The target is a LuxR family transcriptional regulator from unclassified Gemmatimonadota, possibly a single domain of it.

Target sequence: MDRKAAIRQYKETPRTMGVAVLRNARNGKAFVFAGRDISSLINRNQAQLRLKGHSNRVLQEEWNTMGQECFTFEVVDTLTPPADAPAYDPTEDLKALEALWMEKLAPYEPAGYHRPPRIRG

Starting nanobody, numbered sequentially along the chain: QVQLVESGGGLVQAGGSLRLSCAASGIWSSIRIMGWYRQAPGKERELVAGILMRTGQTYYADSVKGRFTISRDNAKNTVYLQMNSLKPEDTAVYYCAARIRSPDSEQYWGQGTQVTVSS

Structure prediction before any mutation:
């Protein structure tokens, strides 16, 4: 696919806002992420893992040693803009939705790939 | 600042129903998610249901999906949890929680309401 055609296809493809989970089927660990274009974000995470450049070191190590076939990506939720709201900014709703899924799945070390939240004091 | 008050708990036989209410005071329009959590004795608090306040999207724990329904009434600044087909394992203190619009995403909690399901 040439560069101009790829750009045109990207612009014409609908974007879905939402939350996705990467799961390691062998040990049950999860990595949660959210964004305005969840499909592109899944592709970015997968590409980073394949190129050994993902920022989550434990996830990258397990991907390398256990093999990519142990891992699945799933869109677990989507964020639909309110009807008739042309000035809708999804930033805070996406953060809130991601936080809800973090609480639901509790994907923190050692049971998941996320570091526990810092205690502020 | 947001203050949350739960009501509607009580004693009910297995198979029965209860409707919990959570009235919010303060800056209602700043609330992004409201939810219900529960804590049984000796167990950790767990998320039961949630609702996005601007979209109406809902979320449920697997253990209550199909039996519980979360809903909202913006005119009354109130969120509800309709609990049907109750089981003894649903026995817990139920807490209402709200996340506001903020960089901090702080969560506010109510005082809790007891739900007891007898066999």
């Amino acid at each position: 696919m040439d560069r101009k055609a790829a750009i045109r296809q990207y612009k014409e493809t609908p974007r879905t806002m939402g939350v996705a989970v990467l799961r390691n089927a062998r040990n049950g660990k999860a990595f949660v992420f959210a964004g305005r274009d969840i499909s592109s974000l899944i592709n970015r995470n997968q590409a980073q893992l394949r190129l050994k450049g993902h920022s989550n070191r434990v996830l990258q190590e397990e991907w390398n040693t256990m093999g990519q076939e142990c891992f699945t990506f799933e869109v677990v939720d989507t964020l639909t803009p309110p009807a008739d709201a042309p000035a809708y900014d999804p930033t805070e709703d996406l953060k809130a939705l991601e936080a809800l899924w973090m609480e639901k799945l509790a994907p923190y070390e050692p049971a998941g790939y996320h570091r526990p939240p810092r205690i502020r004091g | 600042q947001v203050q949350l008050v739960e009501s509607g708990g009580g004693l009910v036989q297995a198979g029965g129903s209860l409707r919990l209410s959570c009235a919010a005071s303060g800056i209602w329009s700043s609330i992004r998610i409201m939810g219900w959590y529960r804590q049984a004795p000796g167990k950790e608090r767990e998320l039961v249901a949630g609702i996005l306040m601007r979209t109406g999207q809902t979320y449920y724990a697997d253990s209550v999906k199909g039996r519980f329904t979360i809903s909202r009434d913006n005119a009354k600044n109130t969120v509800y949890l309709q609990m049907n087909s109750l089981k003894p394992e649903d026995t817990a203190v139920y807490y209402c929680a709200a996340r506001i619009r903020s960089p901090d995403s702080e969560q506010y909690w109510g005082q809790g309401t007891q739900v007891t399901v007898s066999s």

All structures and binding outcomes described here are computed predictions rather than measurements.

The I33D variant, in CDR1, is a poorer predicted binder than the starting design. Binder Ile33 rests against Ala96 and Leu100 on a target helix, whereas with Asp33 the complex cannot be placed reliably. A carboxylate is probably costly to bury against these nonpolar side chains.

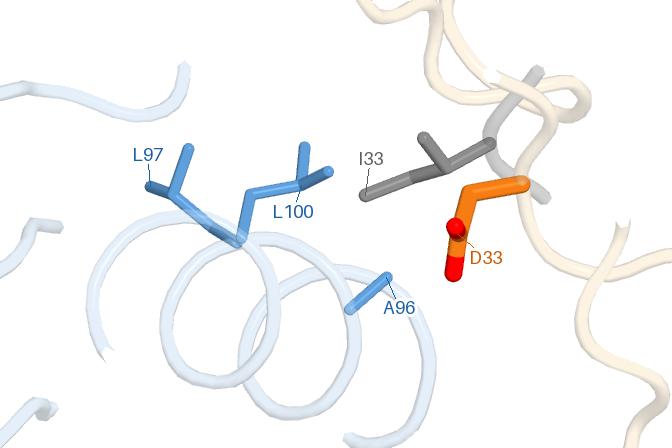
I33D near target Ala96, Leu97 and Leu100, with the old side chain in gray, the new one in orange and target residues in blue. Dashes in these pictures mark polar contacts in a single prediction; some don't hold up in repeat predictions, and the text doesn't count them.

At the same position, I33L is favored by the calculation over the starting design. Binder Leu33 meets the same target residues as isoleucine, Ala96 and Leu100, so the contacts alone do not explain the difference. Moving the branch point away from the backbone may give a closer fit. This variant becomes the running best.

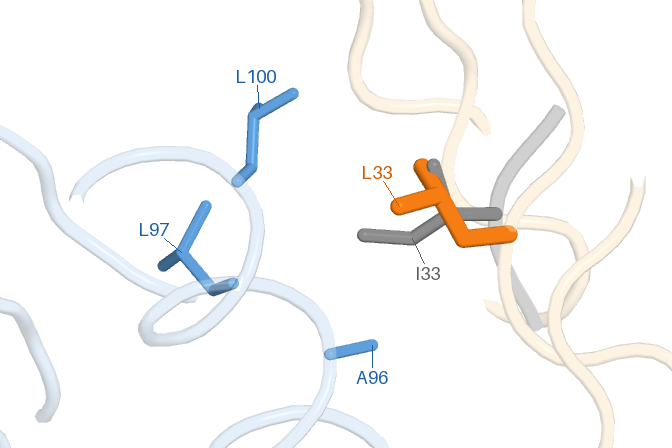
I33L with target Ala96, Leu97 and Leu100.

Adding S105L in CDR3 gives a better predicted binder. Binder Ser105 has no consistent partner, but Leu105 lies against target Glu92, Lys95 and Ala96, plausibly covering the alanine and the aliphatic stems of the two charged residues. Binder Arg99 also gains a salt bridge to target Glu103, and the backbone of binder Pro103 a hydrogen bond to target Lys95, while some packing by binder Leu47 and Tyr59 is lost or shifted. The running best is now I33L/S105L.

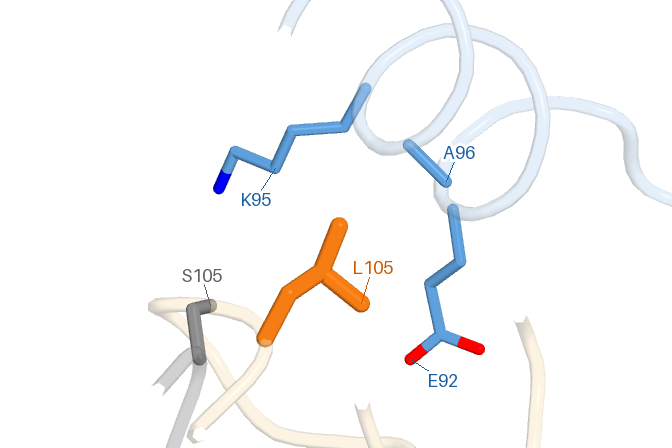
S105L with target Glu92, Lys95 and Ala96.

R54K, in CDR2, is strongly disfavored by the calculation. Binder Arg54 sits against target Tyr88, donates a hydrogen bond to the backbone of target Asp89 and forms a salt bridge with target Asp93. Lysine retains only the Tyr88 contact. Positive charge alone appears insufficient, perhaps because bridging both polar partners takes the reach and multiple donors of a guanidinium group.

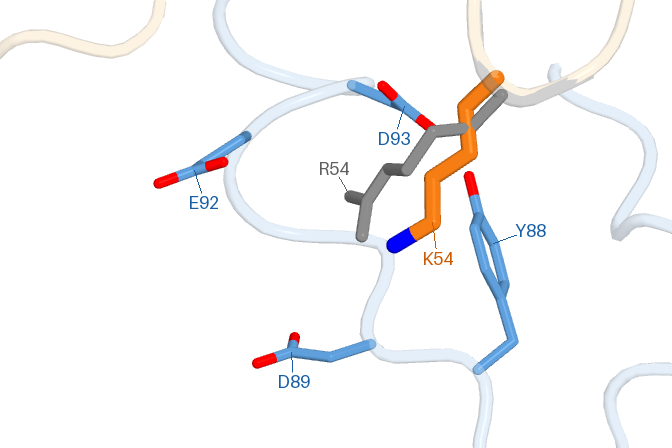
R54K with target Tyr88, Asp89, Glu92 and Asp93.

The CDR3 edit L105N is far inferior to the running best by the score. The packing of binder Leu105 on target Glu92, Lys95 and Ala96 gives way to glancing contact with target Lys95, Ala96 and Ala99. Binder Arg32, Tyr37 and Pro103 also lose polar links to the target. As with serine, a small polar side chain seems unable to cover this part of the helix.

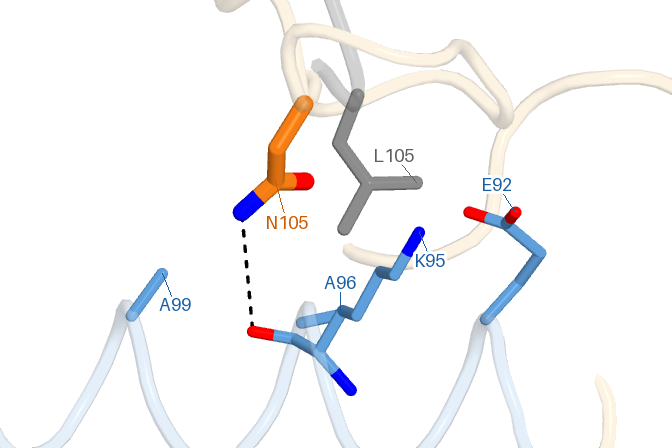
L105N with target Glu92, Lys95, Ala96 and Ala99.

R54A is computed to be unfavorable. Binder Ala54 only grazes target Pro82, Tyr88 and Asp93, giving up the packing, hydrogen bond and salt bridge of the arginine. Binder Arg32 switches from target Glu92 to Asp93. This may offer partial compensation, although the contacts do not establish why alanine costs less than lysine.

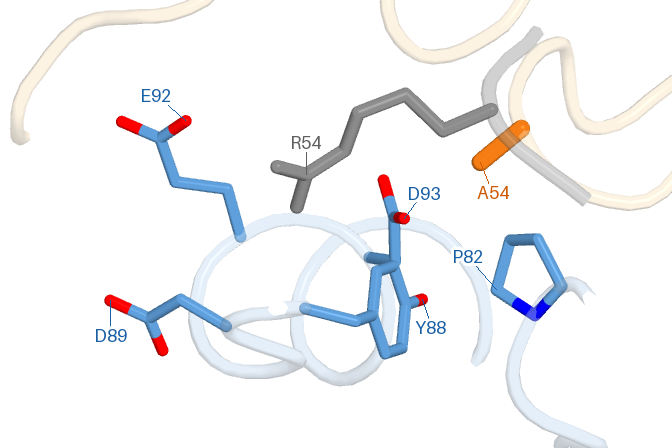
R54A with target Pro82, Tyr88, Asp89, Glu92 and Asp93.

With P103K in CDR3, the variant is about level with the running best by the score, and the edit is not kept. Both proline and lysine at binder position 103 hydrogen-bond to target Lys95 through the backbone, which probably explains why the side chain matters little.

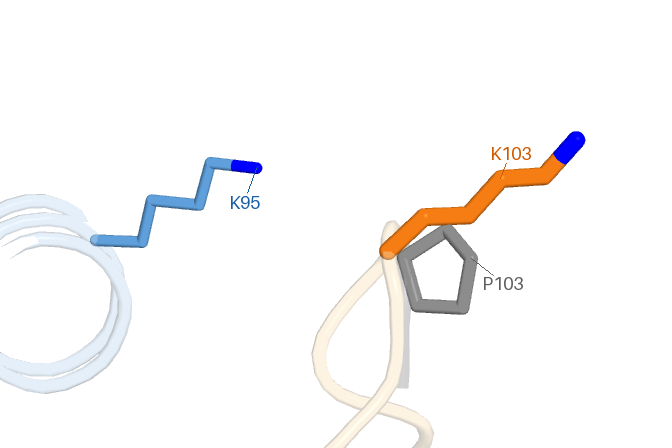
P103K with target Lys95.

The neighboring edit D104E is computed to be roughly neutral and is not carried forward. Binder Asp104 forms a salt bridge with Arg120 near the target's C-terminus, whereas the longer glutamate finds no lasting partner. That ion pair seems to contribute little, as is common for charges exposed to solvent.

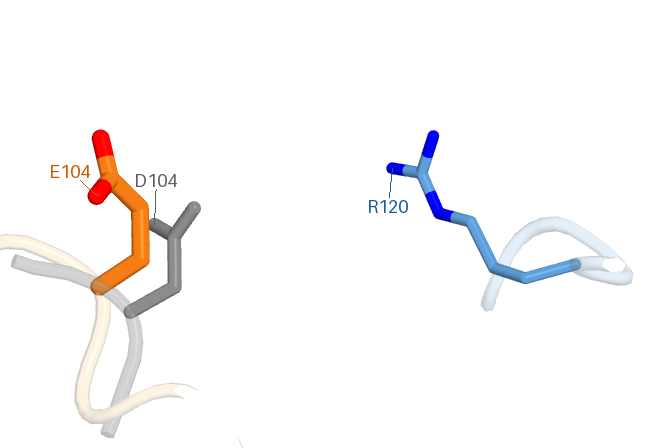
D104E with target Arg120.

In CDR1, L33V yields a poorer predicted binder. Binder Val33 still touches target Ala96 but loses target Leu100, which both leucine and isoleucine reach. Hydrophobic character therefore seems to need enough length to span the two residues, one helical turn apart.

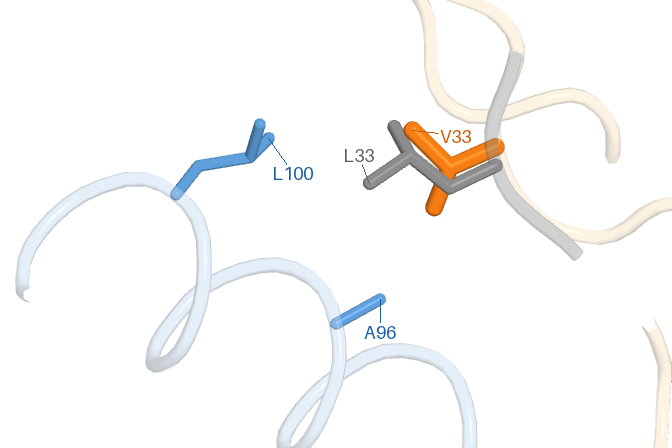
L33V with target Ala96 and Leu100.

The calculation neither favors nor disfavors T55S in CDR2, and threonine is retained. Binder Thr55 only skims target Leu79, Thr80, Pro82, Tyr88 and Asp93. Ser55 contacts target Tyr88 and hydrogen-bonds to target Asp93 through both backbone and side chain, and binder Leu52 gains packing on the helix. However, binder Arg54 loses its contacts with target Tyr88 and Asp89, and binder Leu33 loses target Ala96. The gains and losses may cancel.

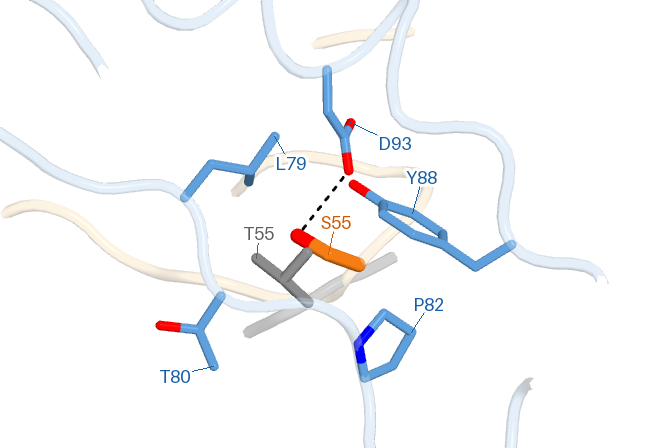
T55S with target Leu79, Thr80, Pro82, Tyr88 and Asp93.

D104S is about as good a predicted binder as the running best, which stays unchanged. Binder Ser104 gives up the salt bridge to target Arg120 and makes no regular contact of its own. Elsewhere, the backbone of binder Ser102 gains a hydrogen bond to target Glu92, and binder Lys65 approaches the like-charged target Lys104. Together with D104E, this suggests that the Arg120 pairing is dispensable.

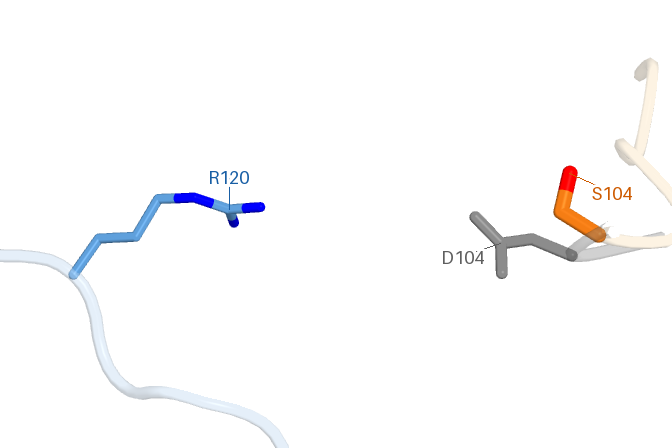
D104S with target Arg120.

The CDR2 edit Y59V is superior to the running best by the score. Binder Tyr59 lies against target Leu100 and Lys104, while Val59 contacts target Leu100 and Trp101. In addition, binder framework residue Leu47 gains packing on target Glu103 and Lys104, and binder Leu52 on target Ala96. A compact nonpolar side chain may let its neighbors settle closer to the helix. I33L/Y59V/S105L becomes the running best.

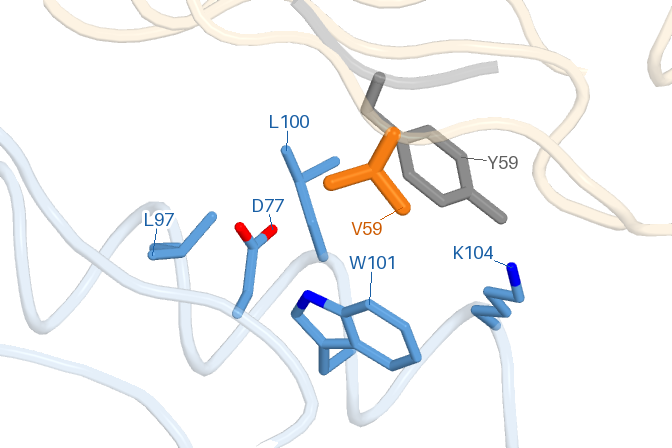
Y59V with target Asp77, Leu97, Leu100, Trp101 and Lys104.

G50H, also in CDR2, is disfavored by the calculation. Binder Gly50 makes only marginal contact with target Leu100, and histidine packs against it directly. Yet binder Leu47 and Leu52 lose the contacts they gained with Y59V. The ring probably props the surfaces apart where glycine leaves room for the target leucine.

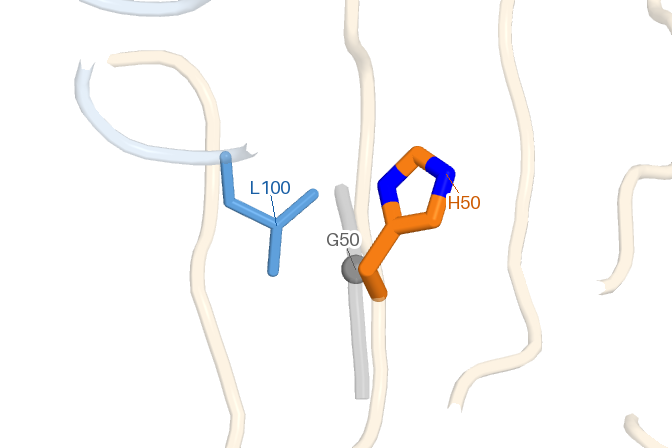
G50H with target Leu100.

Q57W in the same loop makes a much poorer predicted binder. Binder Gln57 hydrogen-bonds to the backbone of target Thr78 and Thr80 and rests on target Leu79. Tryptophan replaces these interactions with packing and a hydrogen bond to target Asp77, and binder Arg54 loses its bond to target Asp89. The glutamine amide, which can both donate and accept, likely anchors CDR2 where the target strand runs into a loop, a role the bulky indole cannot fill.

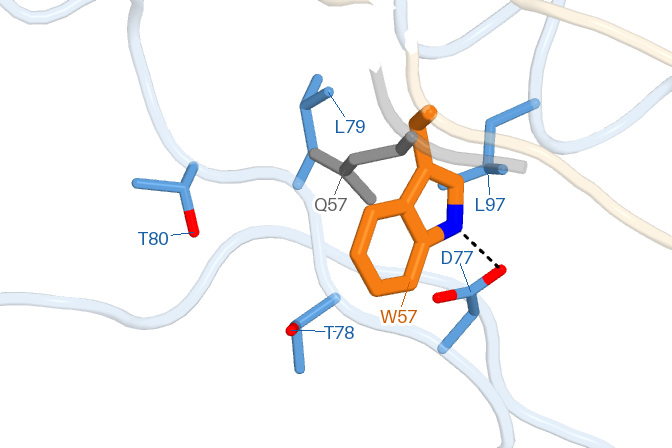
Q57W with target Asp77, Thr78, Leu79, Thr80 and Leu97.

The CDR1 edit R32F is computed to be unfavorable. Binder Arg32 both packs and forms a salt bridge with target Glu92, whereas phenylalanine contacts target Ala96. Binder Arg101 takes over the Glu92 salt bridge, but binder Arg99 loses its pairing with target Glu103, and binder Pro103 and Leu105 lose target Lys95. The cost may reflect a displaced CDR3 as well as the missing charge beside an acidic surface.

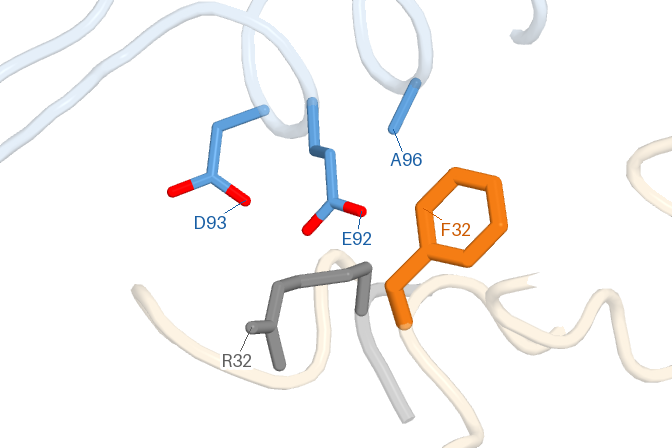
R32F with target Glu92, Asp93 and Ala96.

V59W is inferior to the running best by the score. Binder Trp59 keeps valine's contacts with target Leu100 and Trp101 and adds target Lys104. However, binder Leu47, Leu52 and Thr55 lose contact with target Lys104, Ala96 and Pro82, respectively. As with tyrosine, a large ring here appears to hinder the packing around it.

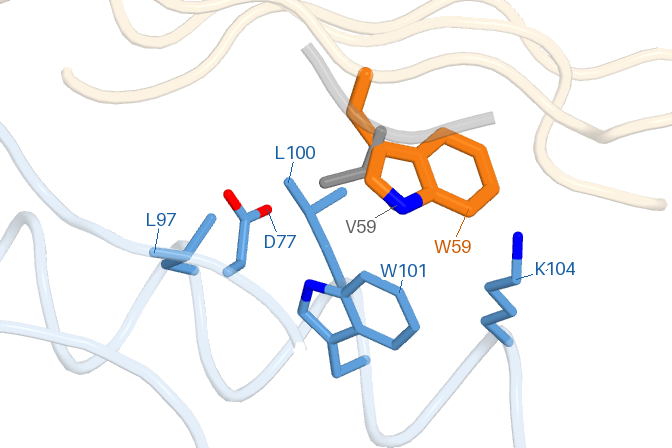
V59W with target Asp77, Leu97, Leu100, Trp101 and Lys104.

The best design overall is I33L/Y59V/S105L, a far better predicted binder than the starting nanobody, with a confidently modelled interface.

Final sequence: QVQLVESGGGLVQAGGSLRLSCAASGIWSSIRLMGWYRQAPGKERELVAGILMRTGQTVYADSVKGRFTISRDNAKNTVYLQMNSLKPEDTAVYYCAARIRSPDLEQYWGQGTQVTVSS

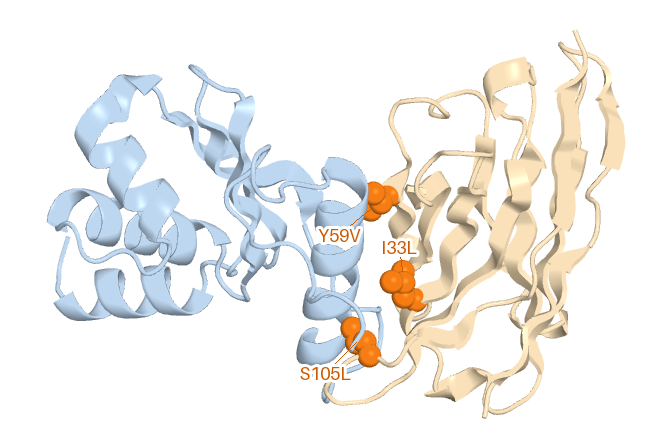
The final complex, with the target in pale blue, the binder in pale orange and the side chains that differ from the start as orange spheres.

The predictions favor a binder that covers the target's helical face around Ala96, Leu97, Leu100 and Trp101 with well-sized aliphatic side chains. On the binder, that means leucine at 33 and 105, compact valine at 59 and glycine at 50, with Leu47 and Leu52 packing alongside. Around this core, the calculation favors keeping binder Arg54 for target Tyr88, Asp89 and Asp93, binder Gln57 for the backbone of target Thr78 and Thr80, and binder Arg32 for target Glu92. In the final model, binder Tyr37 and Arg99 also engage target Glu103, and binder Tyr60 and Asp62 engage target Lys104, although no variant tests these positions. Binder positions 55, 103 and 104 tolerate the substitutions tried.

The predictions argue against an acidic or shortened side chain at binder position 33, a small polar one at 105, bulky rings at 32, 50, 57 or 59, and replacement of Arg54, even by lysine. An added contact appears to be worth little if it unseats the contacts around it.